# Substitutions in a minibinder against a bacterial DSBH domain protein

The target is a DSBH domain containing protein from bacteria.

Target sequence: MSSVTSPAQIAATLTELWSPRVIAEVDDAYIKVARVHGTLAWHSHADEDELFMVLKGRLAIEMEDRTVELGAGELFVVPKGVRHNPVANEECHILLIERKSTRHTGDVVTDKTRSLDEQLRPVA

Starting minibinder: SEEEEKEKKKLRKELKELLEEVKDDPDFDEEMENFKENVIEGFKFLKNKKLLESYVERLKKFIEKYRNQ

A model of the two together, with the target as the first chain:
């Protein structure tokens, strides 16, 4: 059964950086939140678009030929196949929407890669 | 342009030199380790001058921060 969810409040409770947590589902997509600071990794998702929305702070999404910057309340969809690197120069809270098939760090494995089980752990 | 390509070549050389300067340094924390990996892995994707400039500046600041602690 669905309940009212506050992405901003849940993101504020997270302590681990770059460790997205699923907070809801819609169709074949997860809605996730994460607390981020620094850089994740250059990566791509061959078959999945990825929506980034900033809840608090600022996020830069570096791509091979441009960088987009997002402030609170703004979103950007990285199209499938586009290589990108999320960067937060200060602590940032984000919401993500992406298909359930999406691996956290895409086509690469890093120390920040999180399994689906880790992402599905209950939050607040 | 030909001038932009010359500038990018200089920036790539500078970035490589800075990375070589610190590649064998012990990592003091996870932030330092992550940044060095991001530079190494990201190098081949830095196709425009502004990205190259940003990475050179970030690496210089990083080096100053951690070597002057």
């Amino acid at each position: 059964m669905s309940s009212v969810t506050s992405p901003a409040q849940i993101a504020a409770t997270l302590t681990e950086l770059w460790s997205p947590r699923v907070i809801a589902e819609v169709d074949d997509a997860y809605i996730k939140v994460a607390r981020v600071h620094g850089t994740l990794a250059w990566h791509s998702h061959a078959d999945e678009d990825e929506l980034f929305m900033v809840l608090k702070g600022r996020l830069a999404i570096e791509m091979e030929d441009r960088t987009v910057e997002l402030g609170a309340g703004e979103l950007f969809v990285v199209p499938k196949g586009v290589r990108h690197n999320p960067v937060a120069n200060e602590e940032c809270h984000i919401l993500l929407i992406e298909r359930k098939s999406t691996r956290h760090t895409g086509d690469v494995v890093t120390d920040k890669t999180r399994s689906l089980d880790e992402q599905l752990r209950p939050v607040a | 342009s030909e001038e932009e390509e010359k500038e990018k070549k200089k920036l790539r050389k500078e970035l490589k030199e800075l990375l070589e300067e610190v590649k064998d340094d012990p990592d003091f924390d996870e932030e330092m380790e992550n940044f060095k990996e991001n530079v190494i892995e990201g190098f081949k994707f830095l196709k425009n001058k502004k990205l190259l400039e940003s990475y050179v500046e970030r690496l210089k600041k990083f080096i100053e921060k951690y070597r002057n602690q």

Nothing here has been tested in the laboratory: all structures and effects on binding are a model's predictions.

## Helix 2 and its surroundings

What does F45→M, at the end of the binder's helix 2, do?

Prediction: The substitution is tolerated but brings no gain, so the starting design remains the running best. Neither design can be placed reliably on the target, which leaves no contacts to compare.

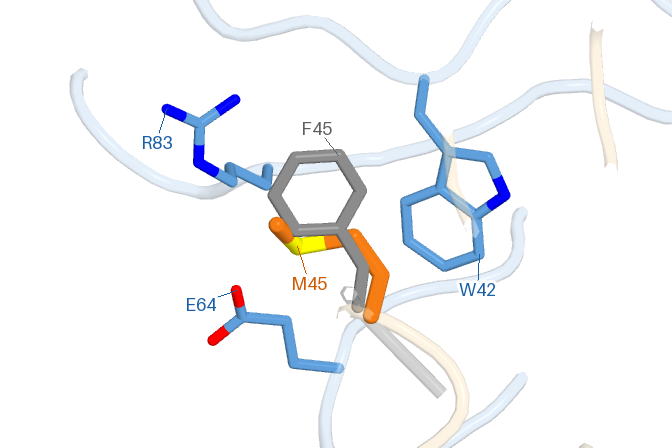
F45→M beside target W42, E64 and R83, with the old side chain in gray, the new one in orange and target residues in blue. In every panel, a dashed line is a polar contact in that particular model; the text goes by what most predictions agree on, which may be fewer bonds.

What about N34→S and F45→W in helix 2, with K47→L in the following loop?

Prediction: This variant is inferior by the score and is dropped. Its position on the target is still uncertain, so contacts cannot explain the result, and no single substitution can be blamed.

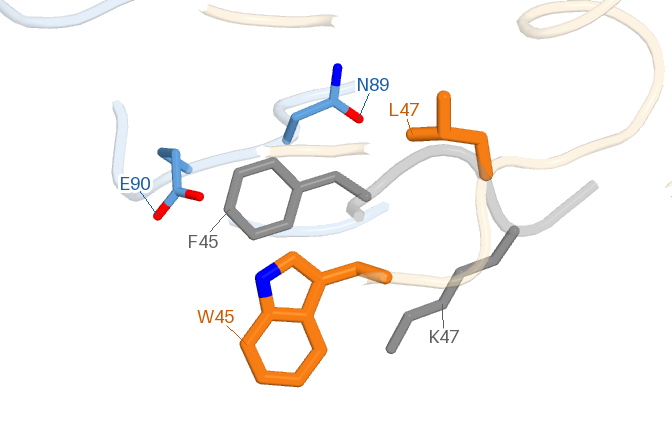
F45→W and K47→L near target N89 and E90, with the old binder superimposed on the new pose.

How does F45→I fare?

Prediction: It is expected to improve binding, and the variant becomes the running best. The binder now adopts a defined pose, with I45 resting against target W42, E64 and R83. A tryptophan ring and the carbon stems of two charged side chains can offer a nonpolar surface. Since phenylalanine and methionine are also hydrophobic, the likely advantage is isoleucine's compact shape, branched close to the backbone.

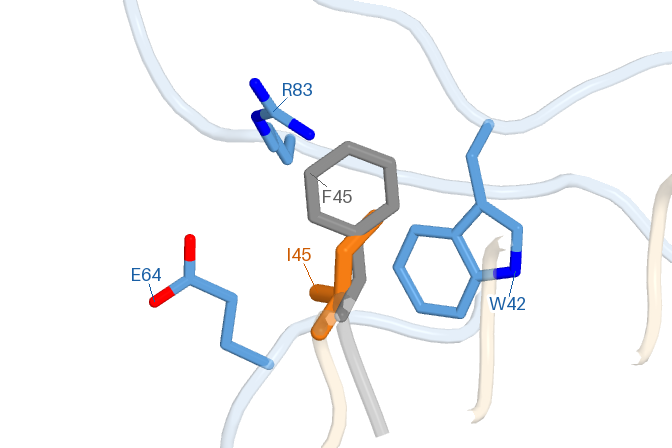
F45→I beside target W42, E64 and R83.

What follows from N34→D, earlier in helix 2?

Prediction: The substitution is computed to impair binding and is not kept. Binder N34 hydrogen-bonds to target T39. Aspartate gives up that bond for a salt bridge with target K112, while bringing its negative charge close to target D111. The lost bond and the repulsion may together outweigh the new ion pair.

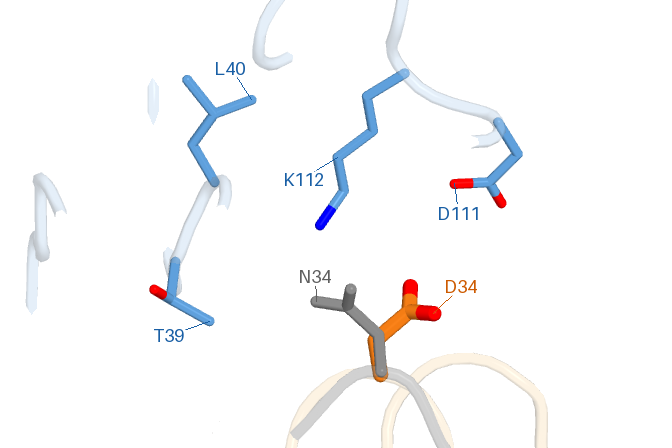
N34→D with target T39, L40, D111 and K112.

What happens when K23→E, in the preceding loop, joins E31→D and I45→F in helix 2?

Prediction: The variant is far inferior by the score, and the running best stands. Binder K23 and E31 have no lasting target contacts to lose, whereas I45 sits against target W42, E64 and R83. With phenylalanine back, the pose is again uncertain. That reversal is the probable cause, given the earlier effect of F45→I alone.

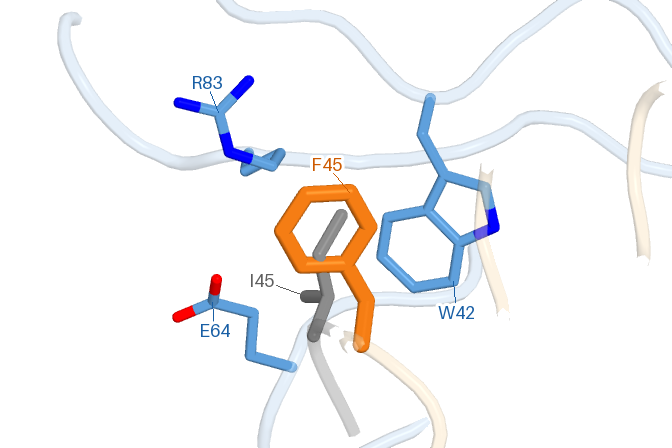
I45→F beside target W42, E64 and R83.

## Helices 2 and 3 and the loop between them

How does the binder respond to E30→R in helix 2 and L51→D in helix 3?

Prediction: The pair is modelled as damaging and is discarded. In the running best, binder E30 lies near the like charge of target D111, and binder L51 leans on target D65 and R66. The variant has no dependable pose. Arginine might be expected to ease the repulsion, so suspicion falls on replacing leucine with an acid beside target D65, although the two effects are not separated.

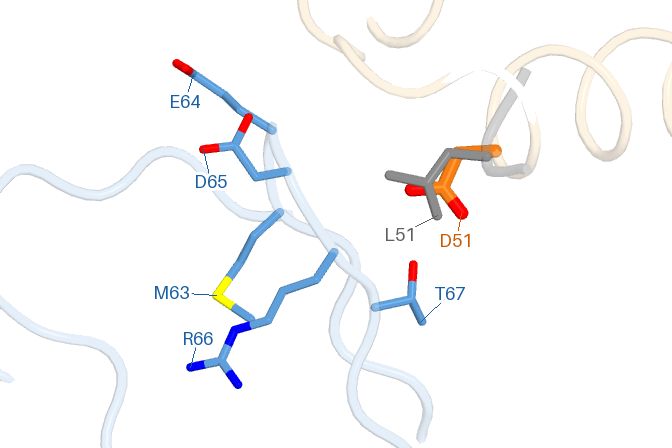
L51→D beside the target stretch from M63 to T67.

What do E41→Q in helix 2, L46→I in the loop and S54→R in helix 3 do together?

Prediction: They are advantageous in the model, and all three enter the running best. Binder Q41 stays against target W42 but lacks the glutamate's salt bridge to target R83. Binder I46 touches W42 as leucine did. Where serine made no consistent contact, R54 forms a salt bridge with target E69.

Nearby, binder L51 shifts from target D65 and R66 to E62, and binder K47 stops packing against target E64. Removing an acid and adding a base plausibly suits this acidic surface, but the credit belongs to the set.

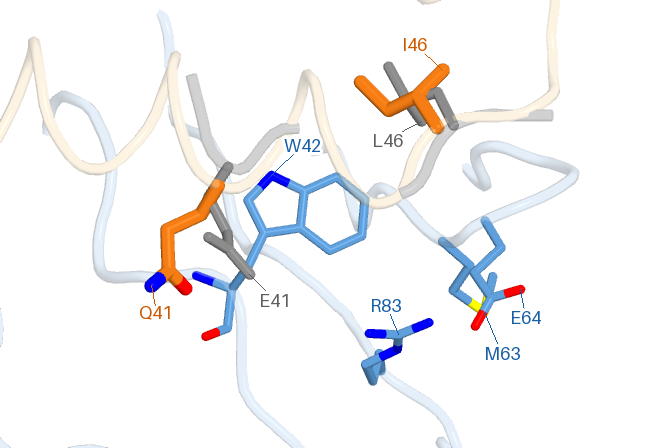
L46→I and E41→Q with target W42, M63, E64 and R83.

What is the effect of I45→E and I46→L, combined with R58→E in helix 3?

Prediction: The combination is expected to impair binding severely and is rejected. The model can no longer settle on a placement. Position 45 trades a nonpolar contact with target W42, E64 and R83 for a charge, and position 58 puts an acid where arginine paired with target E62. Both seem likelier causes than leucine at 46, which already lay against target W42 in an earlier running best.

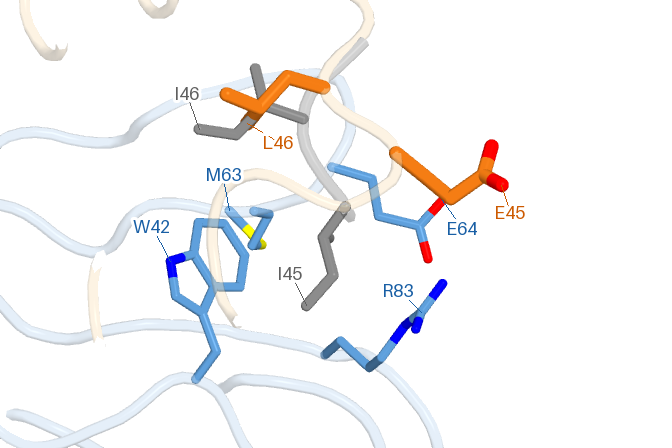
I45→E and I46→L near target W42, M63, E64 and R83, with the variant superimposed on the earlier design's pose.

What comes of E33→K in helix 2 and N48→D in the loop?

Prediction: The variant is superior by the score, and both substitutions are carried forward. Binder position 33 has no stable target contact before or after. Binder residue 48 remains against target D65, but its hydrogen bond to the D65 backbone gives way to one between its own backbone and that of target E64. Binder K47 also regains its packing against E64.

The loop may be better seated, though a longer-range charge effect from K33 cannot be excluded.

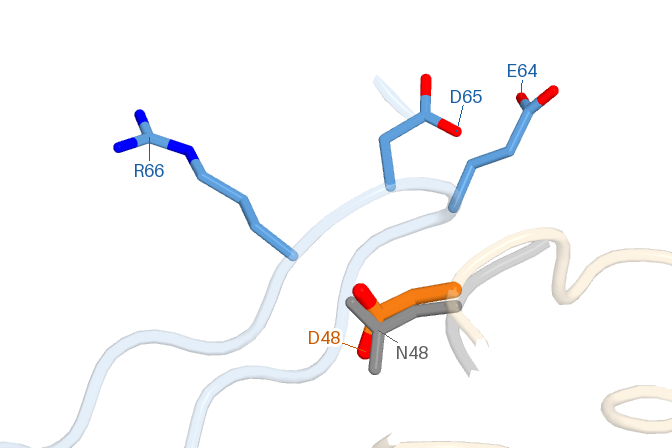
N48→D beside target E64, D65 and R66.

## The margins of the interface

Does F43→I in helix 2 make a difference?

Prediction: It improves computed binding and joins the running best. Neither side chain consistently touches the target, and binder K47 loses its packing against target E64, so the contacts do not explain the gain. An effect on the binder's internal packing is one possibility.

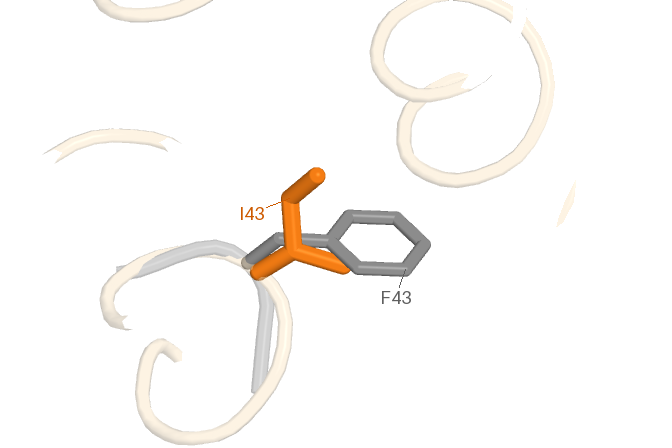
F43→I, with no target residue near enough to be drawn.

What about R12→K and E17→K in helix 1, together with E30→K in helix 2?

Prediction: These are tolerated, with no real change by the score, and are not adopted. Binder positions 12 and 17 do not engage the target. K30 removes the like-charge pairing with target D111 but only grazes that residue, which suggests there is little to gain at this edge.

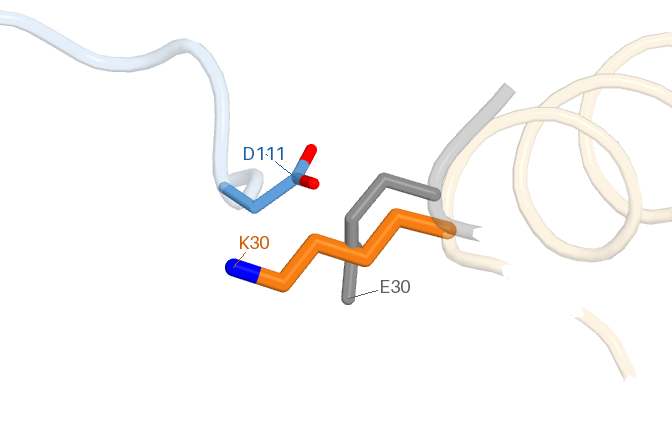
E30→K beside target D111.

## Around target T39, E62 and N85

How does Y55→R in helix 3 turn out?

Prediction: It is strongly damaging in the model, so Y55 stays. The binder's tyrosine hydrogen-bonds to target W42, E62 and N85 and also lies against E62. Arginine replaces this network with a salt bridge to E62. Meanwhile, binder R54 exchanges its salt bridge with target E69 for a hydrogen bond to T67, and binder Q41 gains one to the target W42 backbone.

Arginine's broad charged tip may fit poorly where tyrosine sat, despite having the opposite charge to E62.

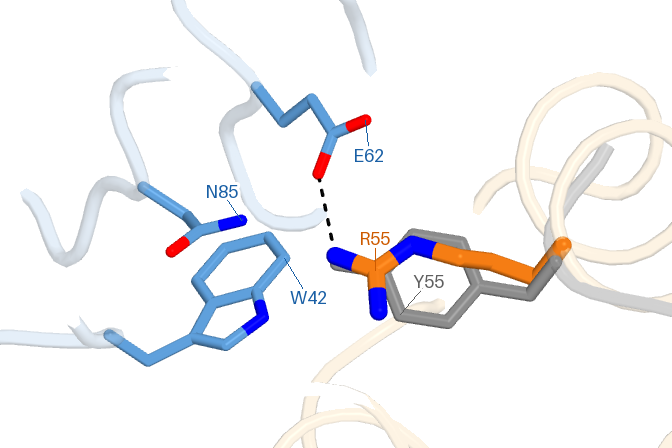
Y55→R with target W42, E62 and N85.

What does N34→F do in helix 2?

Prediction: The variant is inferior by the score and is set aside. Binder N34 hydrogen-bonds to both the backbone and the side chain of target T39. Phenylalanine cannot supply those bonds and finds no lasting contact of its own. A new hydrogen bond from binder Q41 to the target W42 backbone apparently fails to compensate.

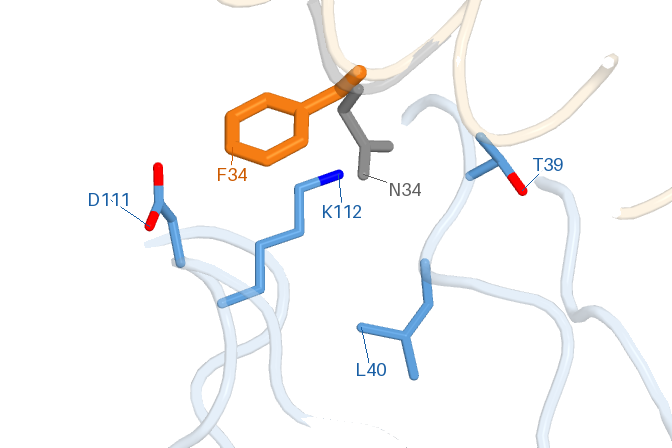
N34→F with target T39, L40, D111 and K112.

What happens with N34→L, N38→F and G42→F, on successive turns of helix 2?

Prediction: Modelled binding is greatly impaired, and none of them is kept. The variant lacks a reliable pose. It removes the amide of binder N34, which bonds to target T39, and that of binder N38, which touches T39 and bonds to target N85. It also puts a large ring where binder G42 just brushes target W42. Lost hydrogen bonds and crowding are both plausible, but their shares are unknown.

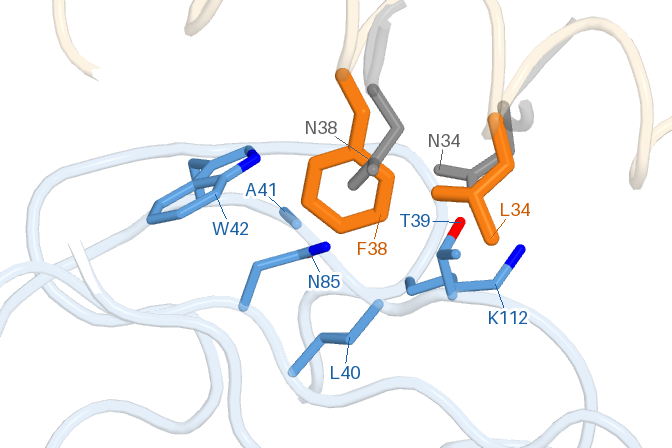
N38→F and N34→L near target T39, W42, N85 and K112, with the variant overlaid on the earlier design's pose.

How do N34→D and I40→Y in helix 2 behave alongside Y55→K in helix 3?

Prediction: The set is tolerated, roughly level by the score, and the running best is unchanged. Binder D34 swaps the bonds to target T39 for a salt bridge with K112. Binder K55 swaps the tyrosine's network for a salt bridge with target E62. Position 40 has no regular target contact either way.

Binder R54 and R58 lose their salt bridges. In return, R58 bonds to target N89, binder Q41 bonds to the target W42 backbone, and binder K47 rests against target E64.

The contacts do not readily explain this tie, since N34→D and Y55→R were each damaging alone. Lysine may fit more easily than arginine, or Y40 may compensate indirectly. Either way, losing the N34 and Y55 hydrogen bonds is not costly in every setting.

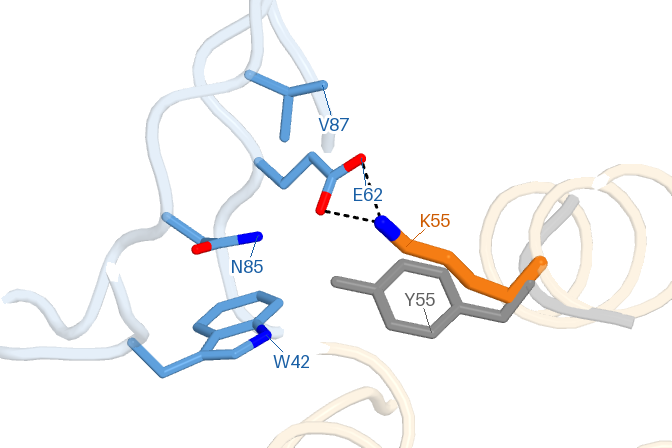
Y55→K with target W42, E62, N85 and V87.

What is the effect of F35→L in helix 2?

Prediction: It is tolerated without benefit, so F35 is retained. The binder's phenylalanine only skims target T39, and leucine makes no persistent contact. Binder Q41 again bonds to the target W42 backbone. That bond appears in both neutral and inferior variants, so it seems a poor guide to the outcome.

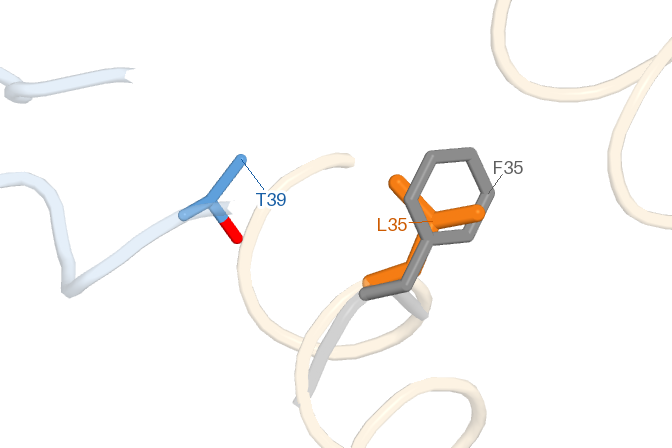
F35→L beside target T39.

## The whole interface

The overall best design is the one reached with F43→I. It carries E33→K, E41→Q, F43→I, F45→I, L46→I, N48→D and S54→R. It is far superior to the start by the score, and its interface is predicted with confidence.

Final sequence: SEEEEKEKKKLRKELKELLEEVKDDPDFDEEMKNFKENVIQGIKIIKDKKLLERYVERLKKFIEKYRNQ

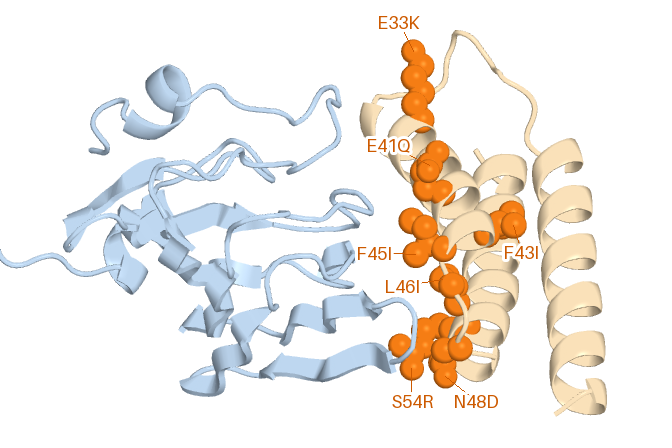
The final complex, with the target in pale blue, the binder in pale orange and side chains that differ from the start as orange spheres.

The predictions favor a binder that gathers Q41, I45, I46 and L51 around target W42. The clearest preference is for a compact, branched hydrophobic residue at 45, where isoleucine gives a defined pose and phenylalanine and methionine do not. Isoleucine is also favored over phenylalanine at 43, without steady target contact.

Along the target's acidic stretch, they favor a loop in which binder K47 and D48 pair backbone to backbone with target E64. Basic binder side chains complement the acids: K47 meets E64, R54 meets E69 and R58 meets E62, although none of these pairs is tested in isolation. Neutral hydrogen-bonding side chains complete the interface, with binder N34 at target T39, binder N38 at target N85, and binder Y55 among target W42, E62 and N85.

The predictions argue against arginine at binder position 55, and against aspartate or phenylalanine as a lone substitution at 34. Less directly, because the evidence comes from combined substitutions, they also discourage acids at 45, 51 and 58, and bulky hydrophobic residues along 34, 38 and 42.